# Minibinder variants against a hemerythrin domain-containing protein

The target is a hemerythrin domain-containing protein from Streptosporangiaceae.

Target sequence: MAKVVQEGDVIDVIVEQHKRIRQLFSEVTHGRGKARAKAFAELAHLLTVHEEAEEKVVHPVTRGVARGVAEARVHEEDEAKKLLGRLVEMGPDAEGFEEMFSLLKHDVDTHATNEQREEFPKLREHCDEDRLRAMAEEFRGVQALKGGQRSR

Starting binder sequence: QLYLLIRVENLRIIRRNGYLYLLYKEDGRWQVLQVPASEARTPEELFAAVALSGIPAAREAYERFRRQ

Co-folded model of the target and the binder:
Amino acid sequence: MAKVVQEGDVIDVIVEQHKRIRQLFSEVTHGRGKARAKAFAELAHLLTVHEEAEEKVVHPVTRGVARGVAEARVHEEDEAKKLLGRLVEMGPDAEGFEEMFSLLKHDVDTHATNEQREEFPKLREHCDEDRLRAMAEEFRGVQALKGGQRSR
Amino acid sequence: QLYLLIRVENLRIIRRNGYLYLLYKEDGRWQVLQVPASEARTPEELFAAVALSGIPAAREAYERFRRQ
Repeated sequence: MAKVVQEGDVIDVIVEQHKRIRQLFSEVTHGRGKARAKAFAELAHLLTVHEEAEEKVVHPVTRGVARGVAEARVHEEDEAKKLLGRLVEMGPDAEGFEEMFSLLKHDVDTHATNEQREEFPKLREHCDEDRLRAMAEEFRGVQALKGGQRSR
Repeated sequence: QLYLLIRVENLRIIRRNGYLYLLYKEDGRWQVLQVPASEARTPEELFAAVALSGIPAAREAYERFRRQ
């Protein structure tokens, strides 16, 4: 029998992407030269499309049931975007990049923890599984549109 | 806004949004500790934050800074 791999709900998609993001942080931290630059470019792209999809698909639902929880997540994402923008402008070879990159890692790890601890329980409480699966499709759709616009 | 308060070898102390951040280099890698908010405005308050962190590398770096 053919093995069918079925994607989970939106929480599963986000947690999987958190794992990939952590892997990319490690690749930048331990890499050098072109490998570091490539990993950093991939990380910057993934963070961008990941956070945009969260803001379009996930946080609005959370706002409807736990406004403060949603607003805190959006604030964390805004701060991460600012720091990421500075790191992109600096470039991975600039003096000071490594320590500021470690701050970005801290911010993103903290944000992921806050999502899993504070936000996702609210989503599971308020959304049935069919809704969460529909949100997964919406989430990936947002990412696909943004990802396609970046490359030419 | 992010404000760099201390910059010495192996240690950065940053203030951002009511929090203090100790960025310290340990075993060749930069680590971060977020300290709960009370703005440190004096050398004594900064030293207290470093001391309370319990991070030997950060304390060593701060002690070298203080002796310079």

All structures and binding effects described here are computed predictions, and none comes from a measurement.

## 1. R64I

Predicted affinity for the target after R64I: greatly reduced. R64 lies in the binder's second helix and has no stable contact with the target, yet the isoleucine variant cannot be placed on the target with confidence. The contacts do not explain this. A β-branched, hydrophobic residue may suit this helix less well than arginine, disturbing the binder's own fold.

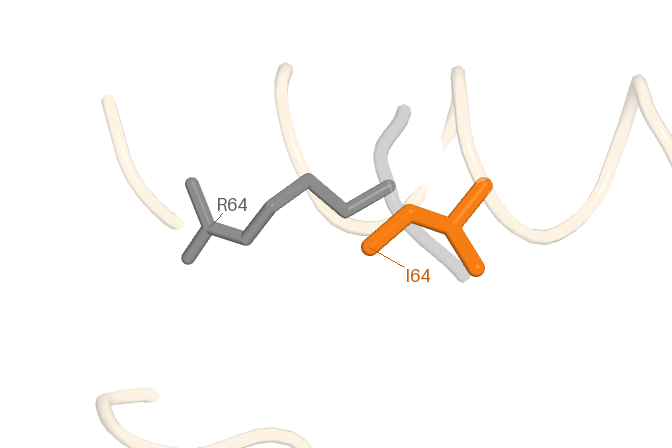
R64I, overlaid on the earlier design's pose, has no target residue near enough to draw; close-ups show the old side chain in gray, the new one in orange and target residues in blue. In every panel, a dashed line is a polar contact in that particular model; some don't hold up in repeat predictions, and the text doesn't count them.

## 2. Q34R

Computationally, Q34R is predicted to weaken binding sharply. Q34, on the binder's fourth strand, forms a hydrogen bond with target H106. With arginine there, no reliable complex emerges. Arginine is longer, carries a positive charge and cannot accept a hydrogen bond through its side chain, any of which could make it a poor neighbor for the histidine.

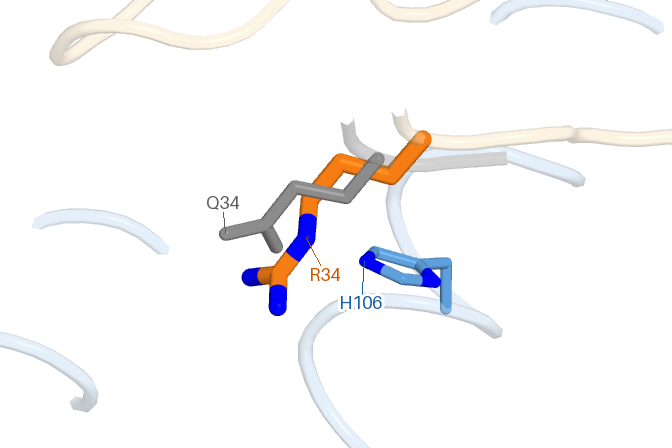
Q34R beside target H106, with the variant overlaid on the earlier design's pose.

## 3. I14L

I14L is expected to make the binder hold the target about as well as before. I14, on the second strand, only grazes target M100 and L103, and leucine makes no lasting contact at all. Elsewhere, binder L2 comes to rest against target L103, while binder R16 loses its packing there and binder N17 loses its hydrogen bond to target E79. These changes may roughly cancel. The starting design remains the best design so far.

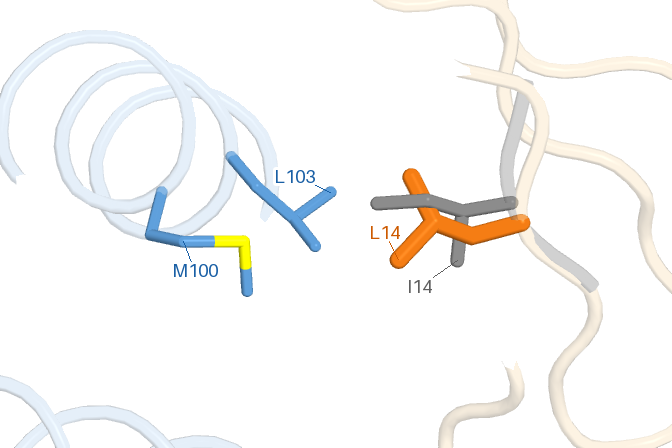
I14L near target M100 and L103.

## 4. Y21W and R29E

Modelled affinity after Y21W and R29E together: much lower. Y21, on the third strand, lies against target L103 and H106. R29, on the fourth, rests on target T29 and H30 and hydrogen-bonds to the latter. The variant has no dependable binding pose. Tryptophan may be too large for the tyrosine's place, and glutamate shortens the side chain at 29 while reversing its charge, but the two effects cannot be separated.

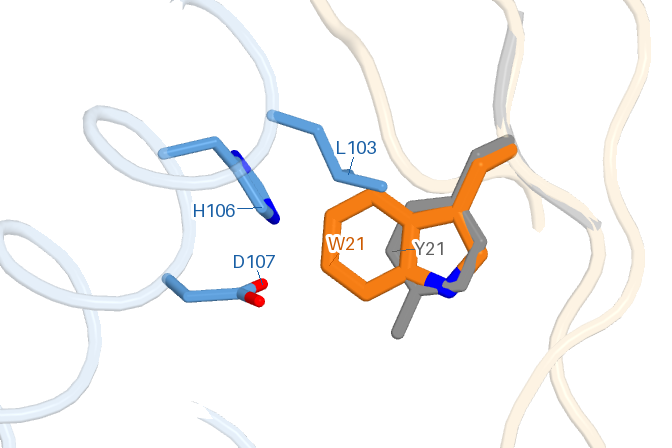
Y21W with target L103, H106 and D107, the variant superimposed on the earlier design's pose.

## 5. V32A

V32A is predicted to strengthen binding. V32, on the fourth strand, packs against target S102, L103 and H106. Alanine keeps the contacts with L103 and H106 and gives up the one with S102. A gain from removing two methyl groups suggests that space is tight here, and that a smaller side chain lets the strand settle more comfortably against the target helix. This variant becomes the best design so far.

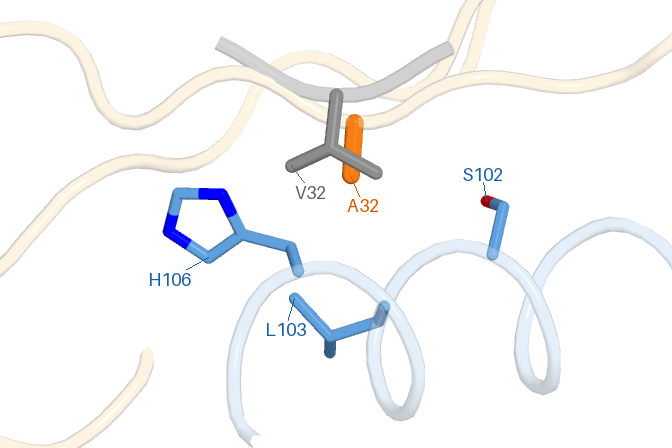
V32A facing target S102, L103 and H106.

## 6. Q34R with A32 in place

In the model, Q34R makes the new design bind the target far worse. With alanine at 32, binder Q34 only brushes target H106, and arginine does the same, so the contacts offer no explanation. Arginine has now been unfavorable whether or not the glutamine it replaces forms a hydrogen bond. That points to the arginine itself, perhaps its charge, more than to the loss of a bond.

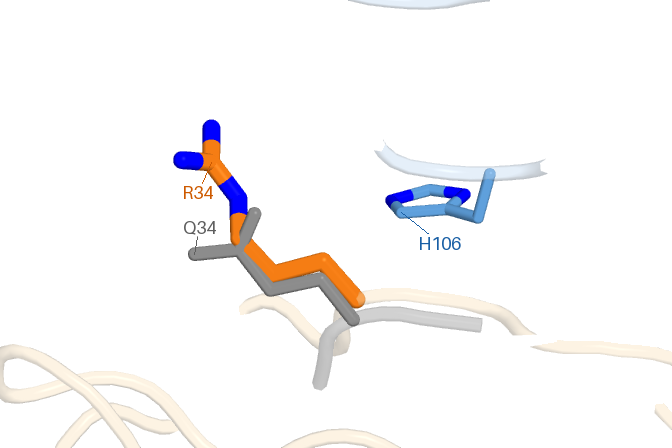
Q34R next to target H106.

## 7. R16M

Predicted affinity after R16M: sharply reduced. R16, on the second strand, does two jobs: it packs against target L103 and forms a salt bridge with target D107. The methionine variant yields no trustworthy pose. Methionine could imitate the nonpolar stem of arginine but cannot pair with an aspartate, so the missing salt bridge is a likely cause.

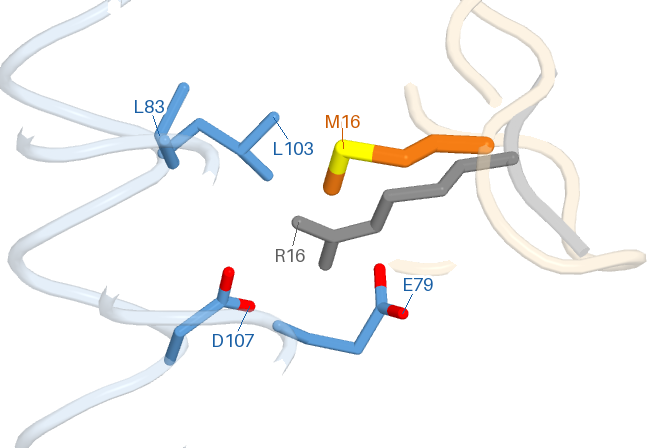
R16M among target E79, L83, L103 and D107, overlaid on the earlier design's pose.

## 8. L2G and R12A

The combination of L2G and R12A is computed to weaken binding greatly. L2, on the first strand, rests on target M100, and R12, on the second, both packs against target E99 and forms a salt bridge with it. In the variant the binder sits differently, with G2 making no consistent contact and A12 lying against target L103. Losing the charge pair could release the original pose, as could trading a hydrophobic strand residue for flexible glycine. Neither substitution is tested alone.

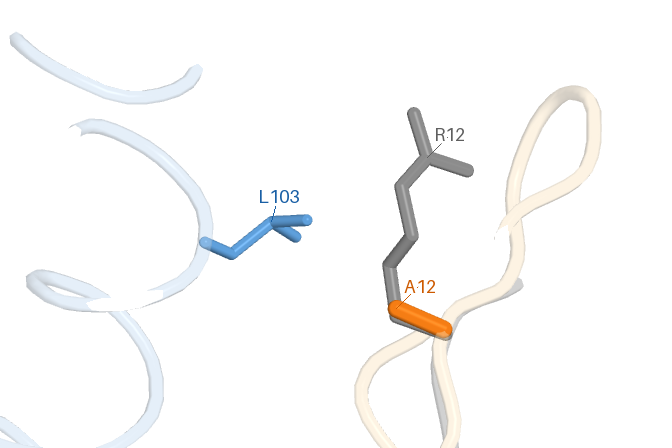
R12A and target L103, with the old binder superimposed on the new pose.

## 9. R16K

R16K is expected to make the design bind much worse. In place of an arginine that lies on target L103 and pairs with target D107, lysine leaves the pose uncertain, although it keeps the positive charge. Charge alone therefore seems insufficient. Arginine's longer reach and flat guanidinium group, which can donate two hydrogen bonds to a carboxylate, may be what allows both contacts at once.

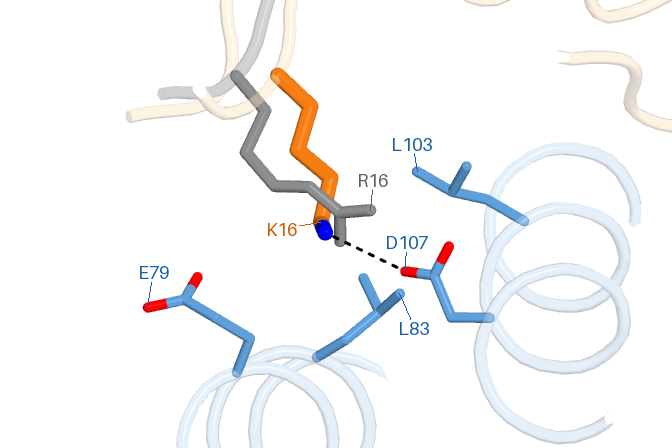
R16K with target E79, L83, L103 and D107.

## 10. Q31K and A32V

Computed affinity after Q31K and A32V: far lower. Both sit on the fourth strand. Lysine at 31 skims target S102, just as glutamine does. Valine at 32 adds S102 to alanine's contacts with target L103 and H106, and binder Q34 regains its hydrogen bond to H106, but binder L23 comes away from L103. Valine may be propping the sheet away from the target, which would agree with variant 5, although the lysine could also contribute.

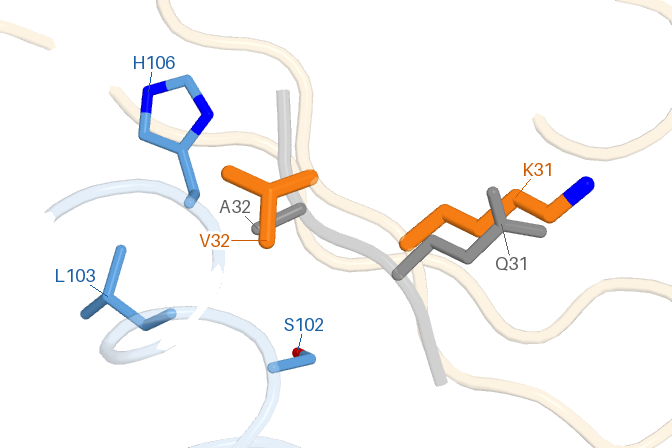
A32V and Q31K beside target S102, L103 and H106.

## 11. R16Q and N17H

Together, R16Q and N17H are predicted to weaken binding severely. They replace the arginine that engages target L103 and D107 and the adjacent loop asparagine that hydrogen-bonds to target E79. No convincing pose remains. Neutral glutamine cannot form the salt bridge, and the other replacements of R16 suggest that this could be enough to account for the result. The effect of histidine at 17 remains unknown.

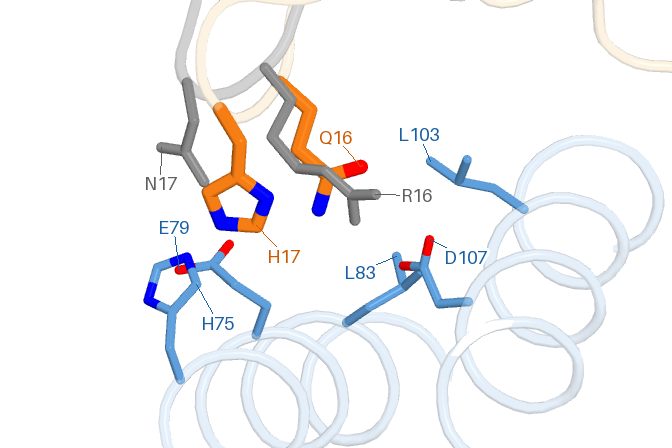
R16Q and N17H with target H75, E79, L83, L103 and D107, overlaid on the earlier design's pose.

## 12. A32L

By prediction, A32L makes the binder hold the target far less well. Alanine fits against target L103 and H106, whereas the leucine variant cannot be positioned reliably. With alanine also favored over valine, the simplest reading is that this spot has little room. Extra hydrophobic bulk probably pushes the two surfaces apart.

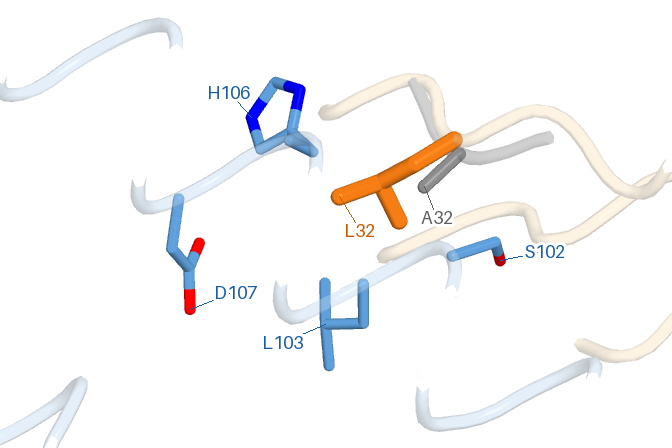
A32L against target S102, L103, H106 and D107, superimposed on the earlier design's pose.

## 13. I14L and R16A

Predicted affinity after I14L and R16A: greatly reduced. On the second strand, I14 makes only marginal contact with target M100, while R16 holds target L103 and D107. The variant has no well-defined pose. I14L alone makes little difference in the starting design, so R16A is the likelier cause: alanine has neither the length to cover the leucine nor the charge to pair with the aspartate.

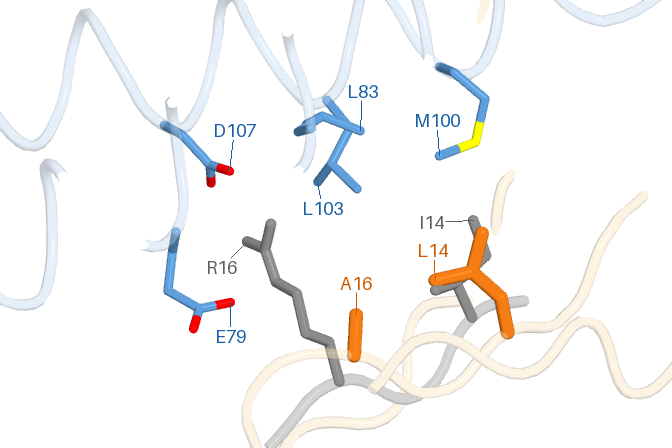
R16A and I14L with target E79, L83, M100, L103 and D107, overlaid on the earlier design's pose.

## 14. R29Y and Q34M

The pair R29Y and Q34M is predicted to strengthen binding. Tyrosine at 29 keeps arginine's packing against target T29 and H30, though the hydrogen bond to H30 is gone. Methionine at 34, like glutamine, makes only glancing contact with target H106. An aromatic ring may offer H30 a broader, more rigid surface, and methionine may sit well beside H106, but the contacts do not show which substitution supplies the gain. Both are carried forward with A32 in the best design so far.

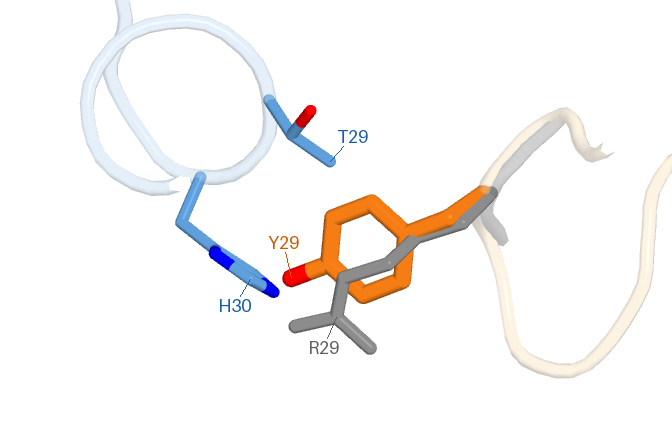
R29Y at target T29 and H30.

## 15. L2I and A32V

In the model, L2I with A32V makes the design bind far worse. Binder L2 lightly touches target R86, M100 and L103, whereas isoleucine packs on M100 alone. Valine at 32 meets the same target residues as alanine does in this design, S102, L103 and H106, and binder R12 gains packing against target E99. Nothing in these contacts accounts for the decline. Crowding by valine would fit the earlier results at 32, but an effect of L2I cannot be excluded.

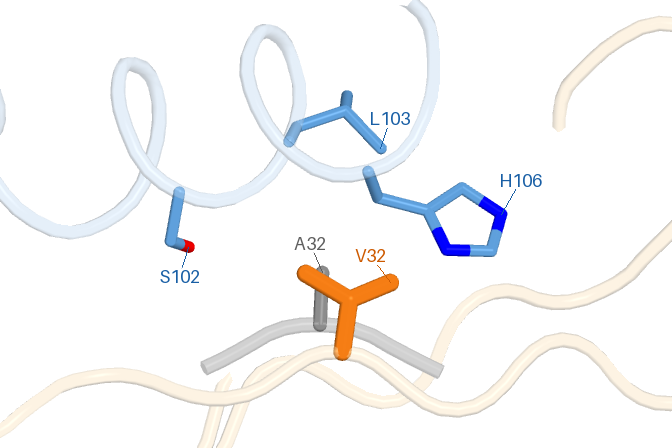
A32V facing target S102, L103 and H106.

## 16. Y29F and M34F

Predicted affinity after Y29F and M34F: essentially unchanged. Phenylalanine at 29 lies against target T29 and H30 as tyrosine does, and phenylalanine at 34 is as loosely engaged with target H106 as methionine. Unless the two effects offset each other, the tyrosine hydroxyl is dispensable and position 34 has room for a large uncharged side chain. Y29 and M34 are retained.

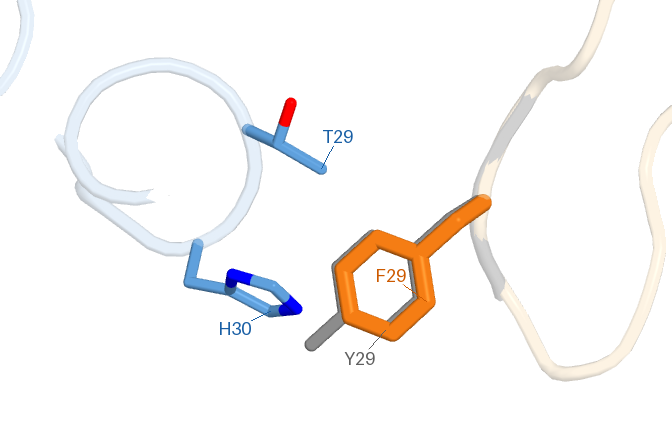
Y29F at target T29 and H30.

## The resulting design

The best design overall is variant 14, which carries R29Y, V32A and Q34M. It is predicted to bind far better than the starting design, and its interface is modelled with confidence.

Final binder sequence: QLYLLIRVENLRIIRRNGYLYLLYKEDGYWQALMVPASEARTPEELFAAVALSGIPAAREAYERFRRQ

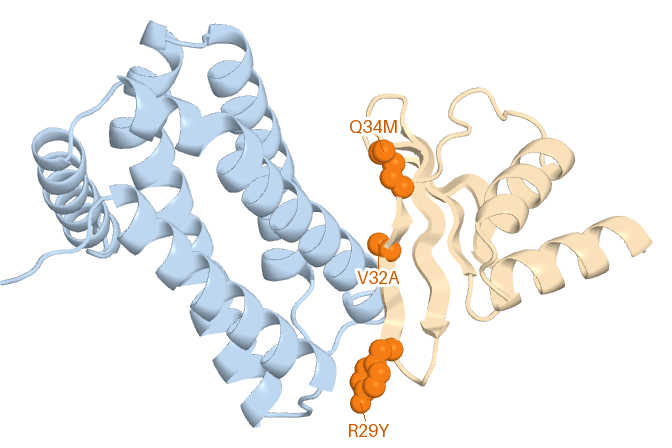
The whole final complex, with the target in pale blue, the binder in pale orange and the side chains that differ from the start as orange spheres.

## What this target wants from a binder

The predictions favor a β-sheet laid across the target helix that runs through E98 to D107, with close packing around target L103 and H106. Binder Y21 and A32 contact both of these residues, L23 covers target E99 and L103, and W30 rests on target E98 and E99. Position 32 does best when small, with alanine preferred to valine and leucine. L23 and W30 are never varied, and Y21 only alongside another substitution, so their case rests mainly on the modelled structure.

Around this core, the predictions favor arginines that meet the target's acidic residues. R16, paired with target D107, has the strongest support, since every variant that replaces it, even with lysine, is predicted to bind far worse. R12 pairs with target E99 and is worth keeping, though its loss is only tested together with L2G. N17 adds a hydrogen bond to target E79, which variant 3 loses without a net predicted cost.

At the edges, the favored designs have an aromatic ring at 29, against target T29 and H30, and methionine or phenylalanine at 34, near target H106. These two positions improve as a pair, so the share of each is unknown. The predictions argue against added bulk at 32, arginine at 34 and any replacement of R16 tried here. They also advise care away from the interface, where R64I alone is enough to lose a reliable pose.